Designing a minibinder for a Clostridium HAD family hydrolase

The surface this binder covers on its target, a HAD family hydrolase from Clostridium, mixes small hydrophobic patches with polar and positively charged side chains. The 71-residue minibinder meets it with three helices, followed by a long loop.

The target sequence: MSKYKYIIFDIDCTLLNTEGMNIRSLMRIVKEELGIEKSYEELVTYMAFPGRITLKKLGIENINEVYPRWVSYVNEDKTGAVPYEGMKEVLDKLQEKGYILAVASSKTKYQYDIDMVNNNFHTYMKINVLMEDVKNHKPHPEPLEKAISLLEAELDKCLYIGDTKADYLCAKAAGVDFALALWGNKNKEGIHADYELEKPMMLLDILI

The starting binder: MLSEAEQLEEIKKKIEEADKKLMKGASKEARKEMAEAVSAATEYKKTVKDQDLKDEFKLYGYPNPGENYNG

A model of the two together, with the target as the first chain:
């Protein structure tokens, strides 16, 4: 029995694997803008960078026109975002055990409706705090503070799950324990999480 | 008056110092220092103009909203 009651998730690279839809769409962008075909394997190494920085590193000059087109391709990708192995089982088991599940994410409502709803992951979540719901975004604590307020949760009973330094700093600024989702991002530089999890099923090891 | 580059380095230092205190023990004072450092970083993001510093700040962990898919 853990001390936690409220499990709050980021979406991208935590609940859902967004790698495929982003890289397939980037392959289209690179071909259109540079006239060359780069393989999935060549481009997947750019997963470590924010999208506009990725375009800059690839030598794409008209980033303000290209980046929205890349996002448009991601949003229409036929495969889309897919659950990480074991994640549905984790969510099922946590819900069965009476944990209250929620989202605090920088994803827009439009993107949420594509990625979360298509995977039926929205049905697990009591509340969602998304990009449009706050003025200040991660690493600022407002998204997590808003989620905690909507849940009427005790701070010491909350656990935030995410994969980035922004998620970590958000949790620490909010005074919330943080679990690092290494299945989504292997880079833990500057991240001193309360828990480091190699795969989704390990969340059950700390909560059940 | 600090330059934009000097402001970024001071913000990074404040975050790192607060983080060190949190690793030693999550006192109310350490949590407050982290919240203040993160708030200063948020205000910096709103005002920074130099594009290279904007890019460096995003890599430090402050992506733009809706842009975070790659990282």
């Amino acid at each position: 029995m853990s001390k936690y009651k409220y499990i709050i998730f980021d979406i991208d690279c935590t609940l859902l694997n967004t790698e495929g839809m982003n890289i397939r769409s980037l392959m289209r962008i690179v071909k259109e803008e540079l006239g060359i075909e780069k393989s999935y394997e060549e481009l997947v190494t750019y997963m470590a960078f924010p999208g506009r920085i990725t375009l800059k590193k690839l030598g794409i000059e008209n980033i303000n026109e290209v980046y929205p087109r890349w996002v448009s391709y991601v949003n229409e990708d036929k495969t889309g975002a897919v659950p990480y192995e074991g994640m549905k089982e984790v969510l099922d088991k946590l819900q069965e055990k009476g944990y209250i599940l929620a989202v605090a994410s920088s994803k827009t409502k439009y993107q949420y409706d594509i990625d979360m709803v298509n995977n039926n992951f929205h049905t697990y979540m009591k509340i969602n705090v998304l990009m449009e719901d706050v003025k200040n975004h991660k690493p600022h604590p407002e998204p997590l503070e808003k989620a905690i307020s909507l849940l009427e949760a005790e701070l010491d009973k909350c656990l935030y799950i995410g994969d980035t330094k922004a998620d970590y700093l958000c949790a620490k600024a909010a005074g919330v324990d943080f679990a690092l989702a290494l299945w989504g991002n292997k880079n833990k530089e500057g991240i001193h999480a309360d828990y480091e999890l190699e795969k989704p099923m390990m969340l059950l090891d700390i909560l059940i | 008056m600090l330059s934009e580059a000097e402001q970024l380095e001071e913000i990074k230092k404040k975050i790192e110092e607060a983080d060190k205190k949190l690793m030693k023990g999550a006192s109310k004072e350490a949590r407050k220092e982290m919240a203040e450092a993160v708030s200063a970083a948020t205000e910096y993001k709103k005002t920074v103009k130099d594009q290279d510093l904007k890019d460096e700040f995003k890599l430090y962990g402050y992506p733009n909203p809706g842009e975070n898919y790659n990282g």

Every structure here, and every gain, loss or tie, is a computational estimate rather than a measurement. Each trial mutates the best binder so far, called the template, and only an improvement replaces it.

We begin with A to K at position 35, a second-helix alanine that just grazes target A173. Is the variant predicted to bind worse than the template? No, better, and it becomes the template. The binder shifts, and its lysine lies against target P141 and forms a salt bridge with target E145. Length and positive charge probably both help it use a site alanine cannot reach.

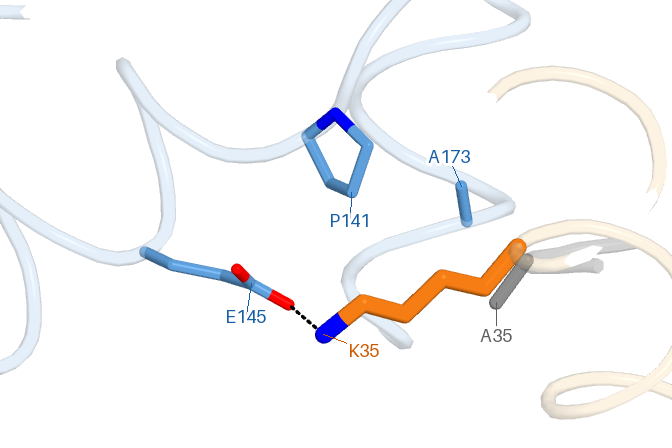
A to K at position 35, with the old side chain gray, the new one orange, and target P141, E145 and A173 blue. The close-ups each come from a single predicted structure, whose polar contacts are dashed; some don't hold up in repeat predictions, and the text doesn't count them.

Next come M to E at position 23, which rests on target H192, and Y to W at position 69, which skims target S106, T108 and M131. Is the modelled binder stronger or weaker? Neither, so the template stays. The glutamate adds a hydrogen bond to target H192, but the tryptophan remains peripheral and some packing elsewhere is lost, perhaps cancelling any benefit.

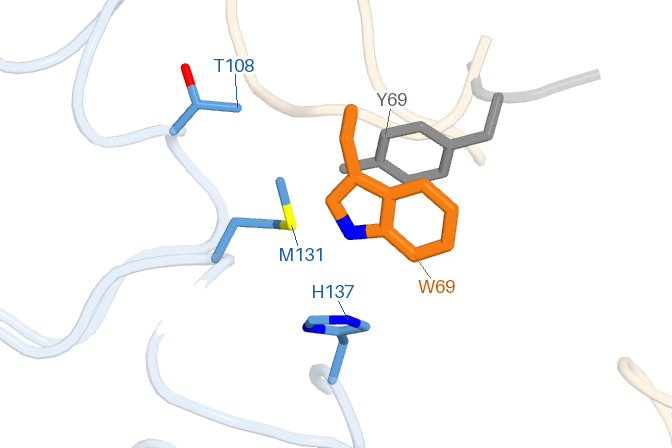
Y to W at position 69 near target T108, M131 and H137, with the old binder overlaid on the new pose.

Binder D52, in the third helix, pairs with target K56. Would D to W at position 52 be a predicted gain or loss for binding? A loss. Tryptophan still touches that lysine, but neutral packing apparently cannot replace the salt bridge.

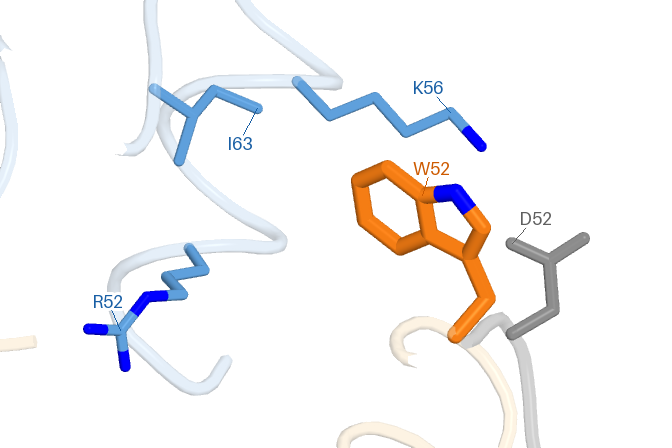
D to W at position 52, with target R52, K56 and I63.

Binder M34 sits against target L169, K172 and A173. Is computed binding preserved, improved or reduced after M to F at position 34? Reduced. Phenylalanine keeps those partners, but binder I15, R31 and T42 lose contacts while others form elsewhere. A rigid ring may fit this patch less easily than flexible methionine.

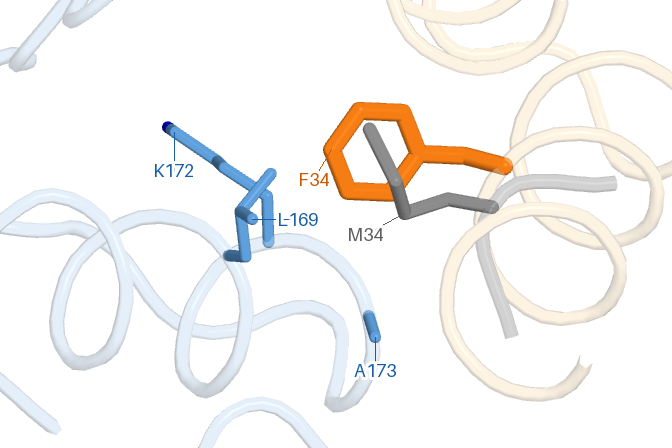
M to F at position 34, with target L169, K172 and A173.

Now take V to Q at position 38, which lies against target P139, and G to Q at position 61, a loop residue brushing target A166. Is this variant expected to bind worse? Yes. Both glutamines contact target P139, while binder M34 loses target L169 and K172. The larger polar side chains may crowd the second helix's seat, though either could be responsible.

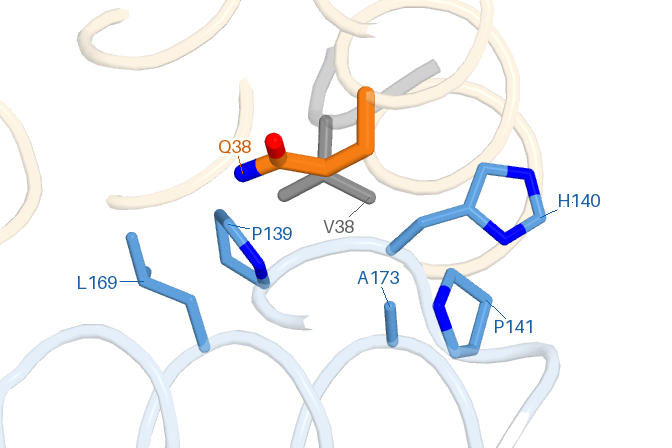
V to Q at position 38, with target P139, H140, P141, L169 and A173.

Binder K35 meets target P141 and E145, and binder K46 hydrogen bonds to target N136. Do K to A at position 35 and K to N at position 46 make a stronger or weaker predicted binder? A much weaker one. The pose shifts, and both replacements hardly reach the target. Undoing the first trial's gain probably explains part of this, and the lost hydrogen bond may add to it.

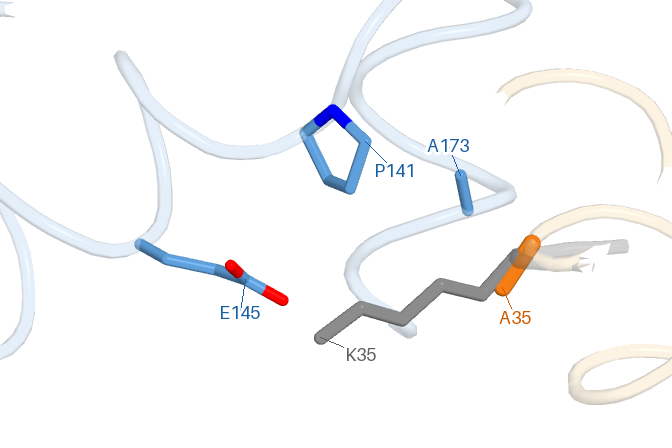
K to A at position 35, with target P141, E145 and A173.

Binder D19, in the first helix, hydrogen bonds to and leans on target Y168, while binder N64 grazes target D12, N22 and Y67. Would D to S at position 19 with N to V at position 64 be a gain or a loss for modelled binding? A large loss. The binder shifts, serine loses the hydrogen bond, and valine finds no steady partner. The missing aspartate is a plausible cause, though it is not tested alone.

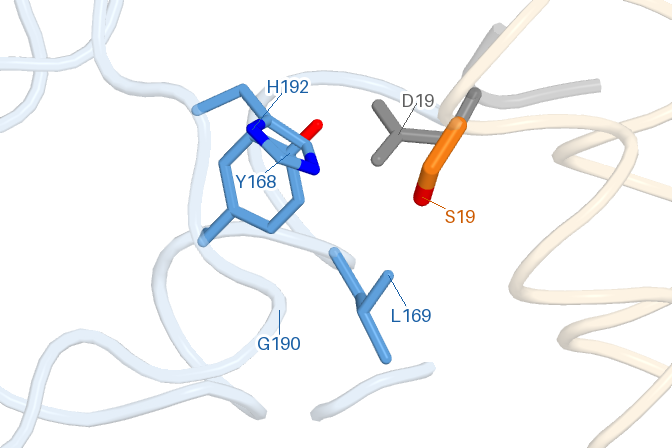
D to S at position 19, with target Y168, L169, G190 and H192.

The next trial combines D to T at position 19, L to K at position 59, P to A at position 63 and E to S at position 67. On the target, the aspartate bonds to Y168, the leucine covers P50 and I53, the proline meets T164, and the glutamate sits near like-charged D12. Is predicted binding preserved, improved or reduced? Greatly reduced. In a shifted pose, lysine keeps leucine's partners and serine removes the charge conflict, but threonine and alanine make only faint contact. Those losses seem to outweigh the relief.

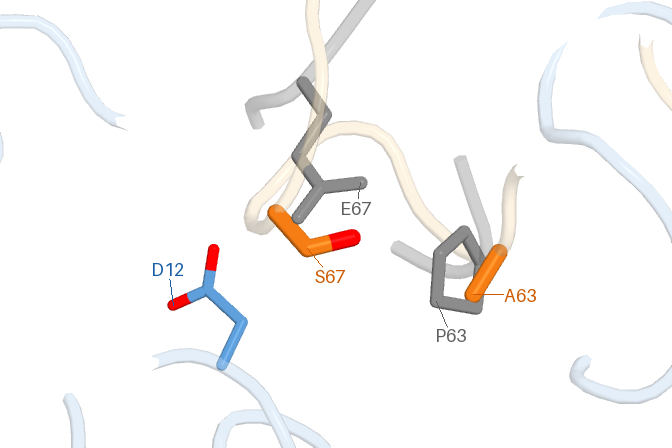
E to S at position 67 and P to A at position 63, with target D12 and the old binder overlaid on the new pose.

In the binder's loop, G61 brushes target A166, and G66 brushes target Y67 and Q111. Is computed binding worse after G to A at position 61 and G to F at position 66? No, it is better, and both enter the template. The alanine's backbone hydrogen bonds to that of target A166, and the phenylalanine settles against target T18, N22 and M47. Replacing glycines may steady the loop while the ring buries more surface, but the two contributions cannot be separated.

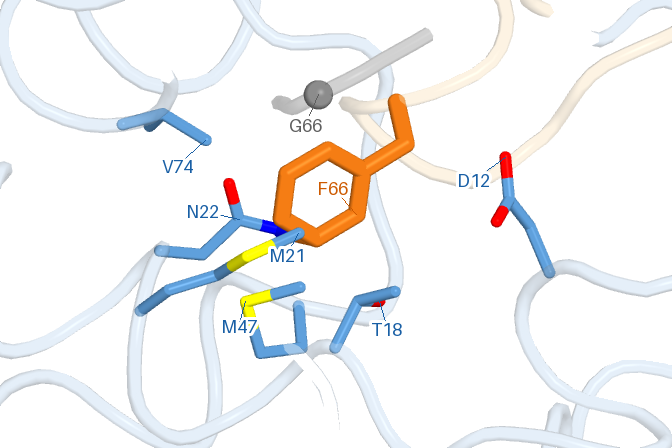
G to F at position 66 near target T18, N22 and M47, with the old binder overlaid on the new pose.

Consider L to H at position 22, K to R at position 35, D to E at position 55 and Y to R at position 62. On the target, the leucine touches K172, the lysine pairs with E145, the aspartate pairs with R52 and K56, and the tyrosine meets A166 and the K138 backbone. Should we expect a stronger or weaker binder? A weaker one. Binder H22 and R35 keep their partners, but E55 loses the salt bridges and R62 turns to target K165 and E189. The latter two mutations look the likelier causes.

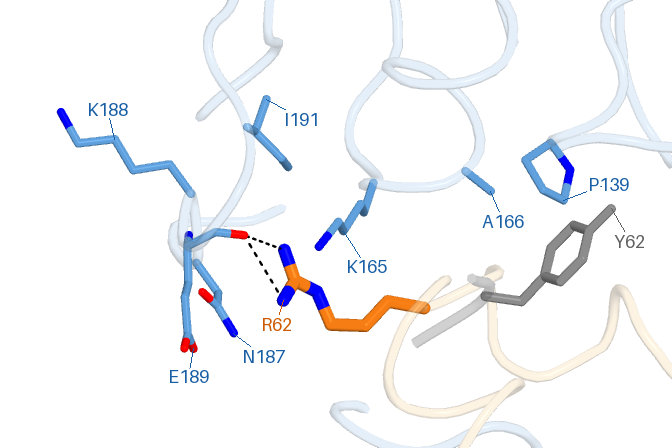
Y to R at position 62, with target P139, K165, A166 and E189.

Binder D19 now hydrogen bonds to target Y168 and H192, and binder R31 lies over target A173 and G175. Would D to M at position 19 with R to A at position 31 be a predicted gain or loss? A large loss. Methionine touches target Y168 without the hydrogen bonds, alanine hardly reaches the surface, and the binder's loop sheds contacts. Packing alone may be insufficient at position 19, although the lost arginine could matter too.

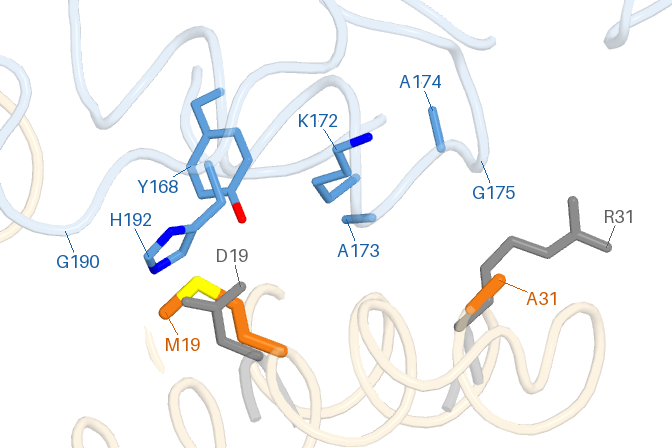
D to M at position 19 and R to A at position 31, with target Y168, A173, G175 and H192.

Another trial makes M to K at position 23, R to Y at position 31, Q to E at position 51 and K to M at position 58. The old residues touch, respectively, target H192, the A173 and G175 patch, R52 and P50. Is modelled binding preserved, improved or reduced? Preserved, and the template stays. Binder K23 and Y31 hold similar ground, while E51 and M58 largely let go. New packing by the loop may offset the third helix's losses.

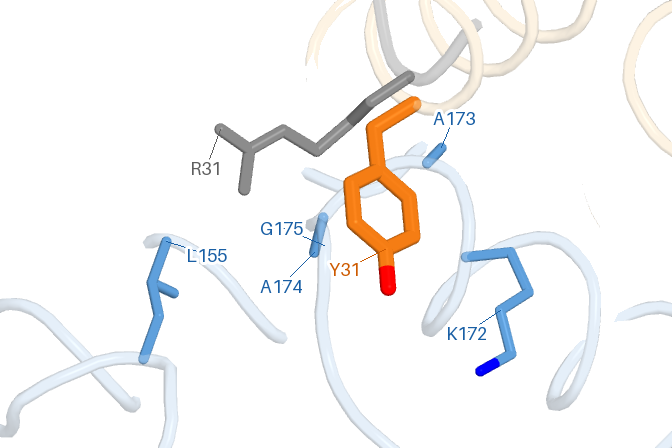
R to Y at position 31, with target K172, A173, A174 and G175.

Now try M to Q at position 23, Q to E at position 51, N to G at position 64 and G to N at position 71. The methionine touches target H192, the glutamine touches target R52, the asparagine hydrogen bonds to target D163, and the glycine has no steady partner. Is the variant predicted to bind worse? No, better, and all four mutations carry forward. Binder Q23 hydrogen bonds to target H192, while the other new residues make little or no contact. Binder Y62 gains target M47, A48 and F49, perhaps because the new glycine lets the loop resettle, though no mutation can be credited alone.

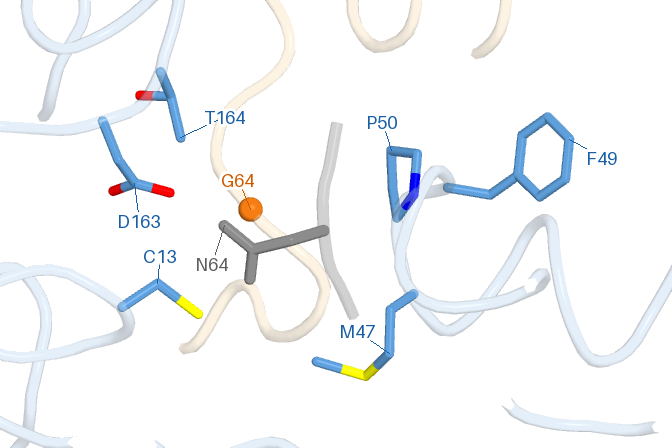
N to G at position 64, with target M47, F49, P50, D163 and T164.

Binder F66 now nestles among target N22, Y67, W70 and V74. Does F to L at position 66 give a stronger or weaker computed binder? Neither, so phenylalanine stays. Leucine keeps these partners except V74, suggesting that a sizeable hydrophobic side chain is enough here, even without a ring.

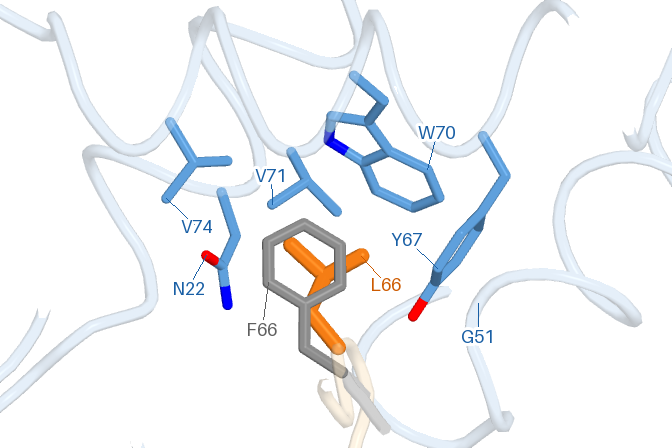
F to L at position 66, with target N22, Y67, W70 and V74.

Take R to Q at position 31, M to A at position 34, L to E at position 59 and E to M at position 67. On the target, the arginine touches G175, the methionine covers L169, K172 and A173, the leucine meets I53, and the glutamate's backbone bonds to Y67. Is predicted binding preserved, improved or reduced? Sharply reduced. The binder adopts a different pose, with Q31 and A34 near target A48, E59 paired with target R52 and K56, and M67 scarcely engaged. Removing hydrophobic support from two helices may have unseated it.

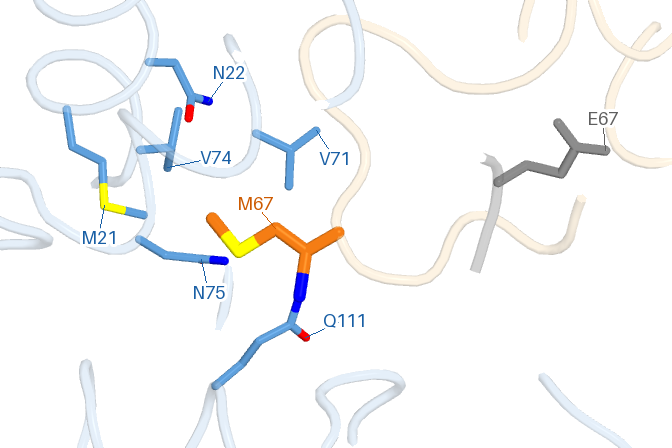
E to M at position 67 near target N22, V71, N75 and Q111, with the old binder overlaid on the new pose.

The best design comes from the thirteenth trial and differs from the start by Q23, K35, E51, A61, G64, F66 and N71. It is predicted to bind far better than the starting binder, with a confidently modelled interface.

Its sequence: MLSEAEQLEEIKKKIEEADKKLQKGASKEARKEMKEAVSAATEYKKTVKDEDLKDEFKLYAYPGPFENYNN

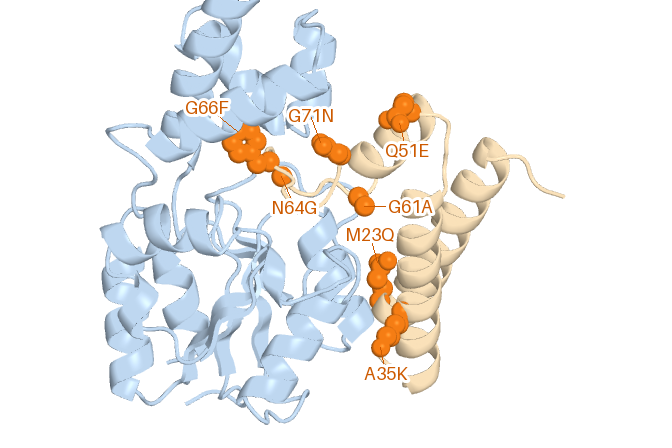
The whole final complex, with the target pale blue, the binder pale orange and side chains that differ from the start as orange spheres.

Along the binder's helices, the predictions favor aspartate at position 19 to hydrogen bond with target Y168 and H192, flexible methionine at 34 on the patch around target L169, and lysine at 35 to reach target E145. Position 23 appears more tolerant. The best design also keeps compact valine at 38, lysine at 46 for target N136, aspartates at 52 and 55 near target K56, and leucine at 59 on target I53. In the loop, the predictions favor small residues at 61 and 64, tyrosine at 62, and phenylalanine or leucine at 66.

They argue against phenylalanine at 34 and tryptophan at 52, each of which lowers predicted binding on its own. Combined mutations give less direct warnings against replacing binder D19, putting glutamines at 38 and 61, or stripping the hydrophobic side chains from 34 and 59.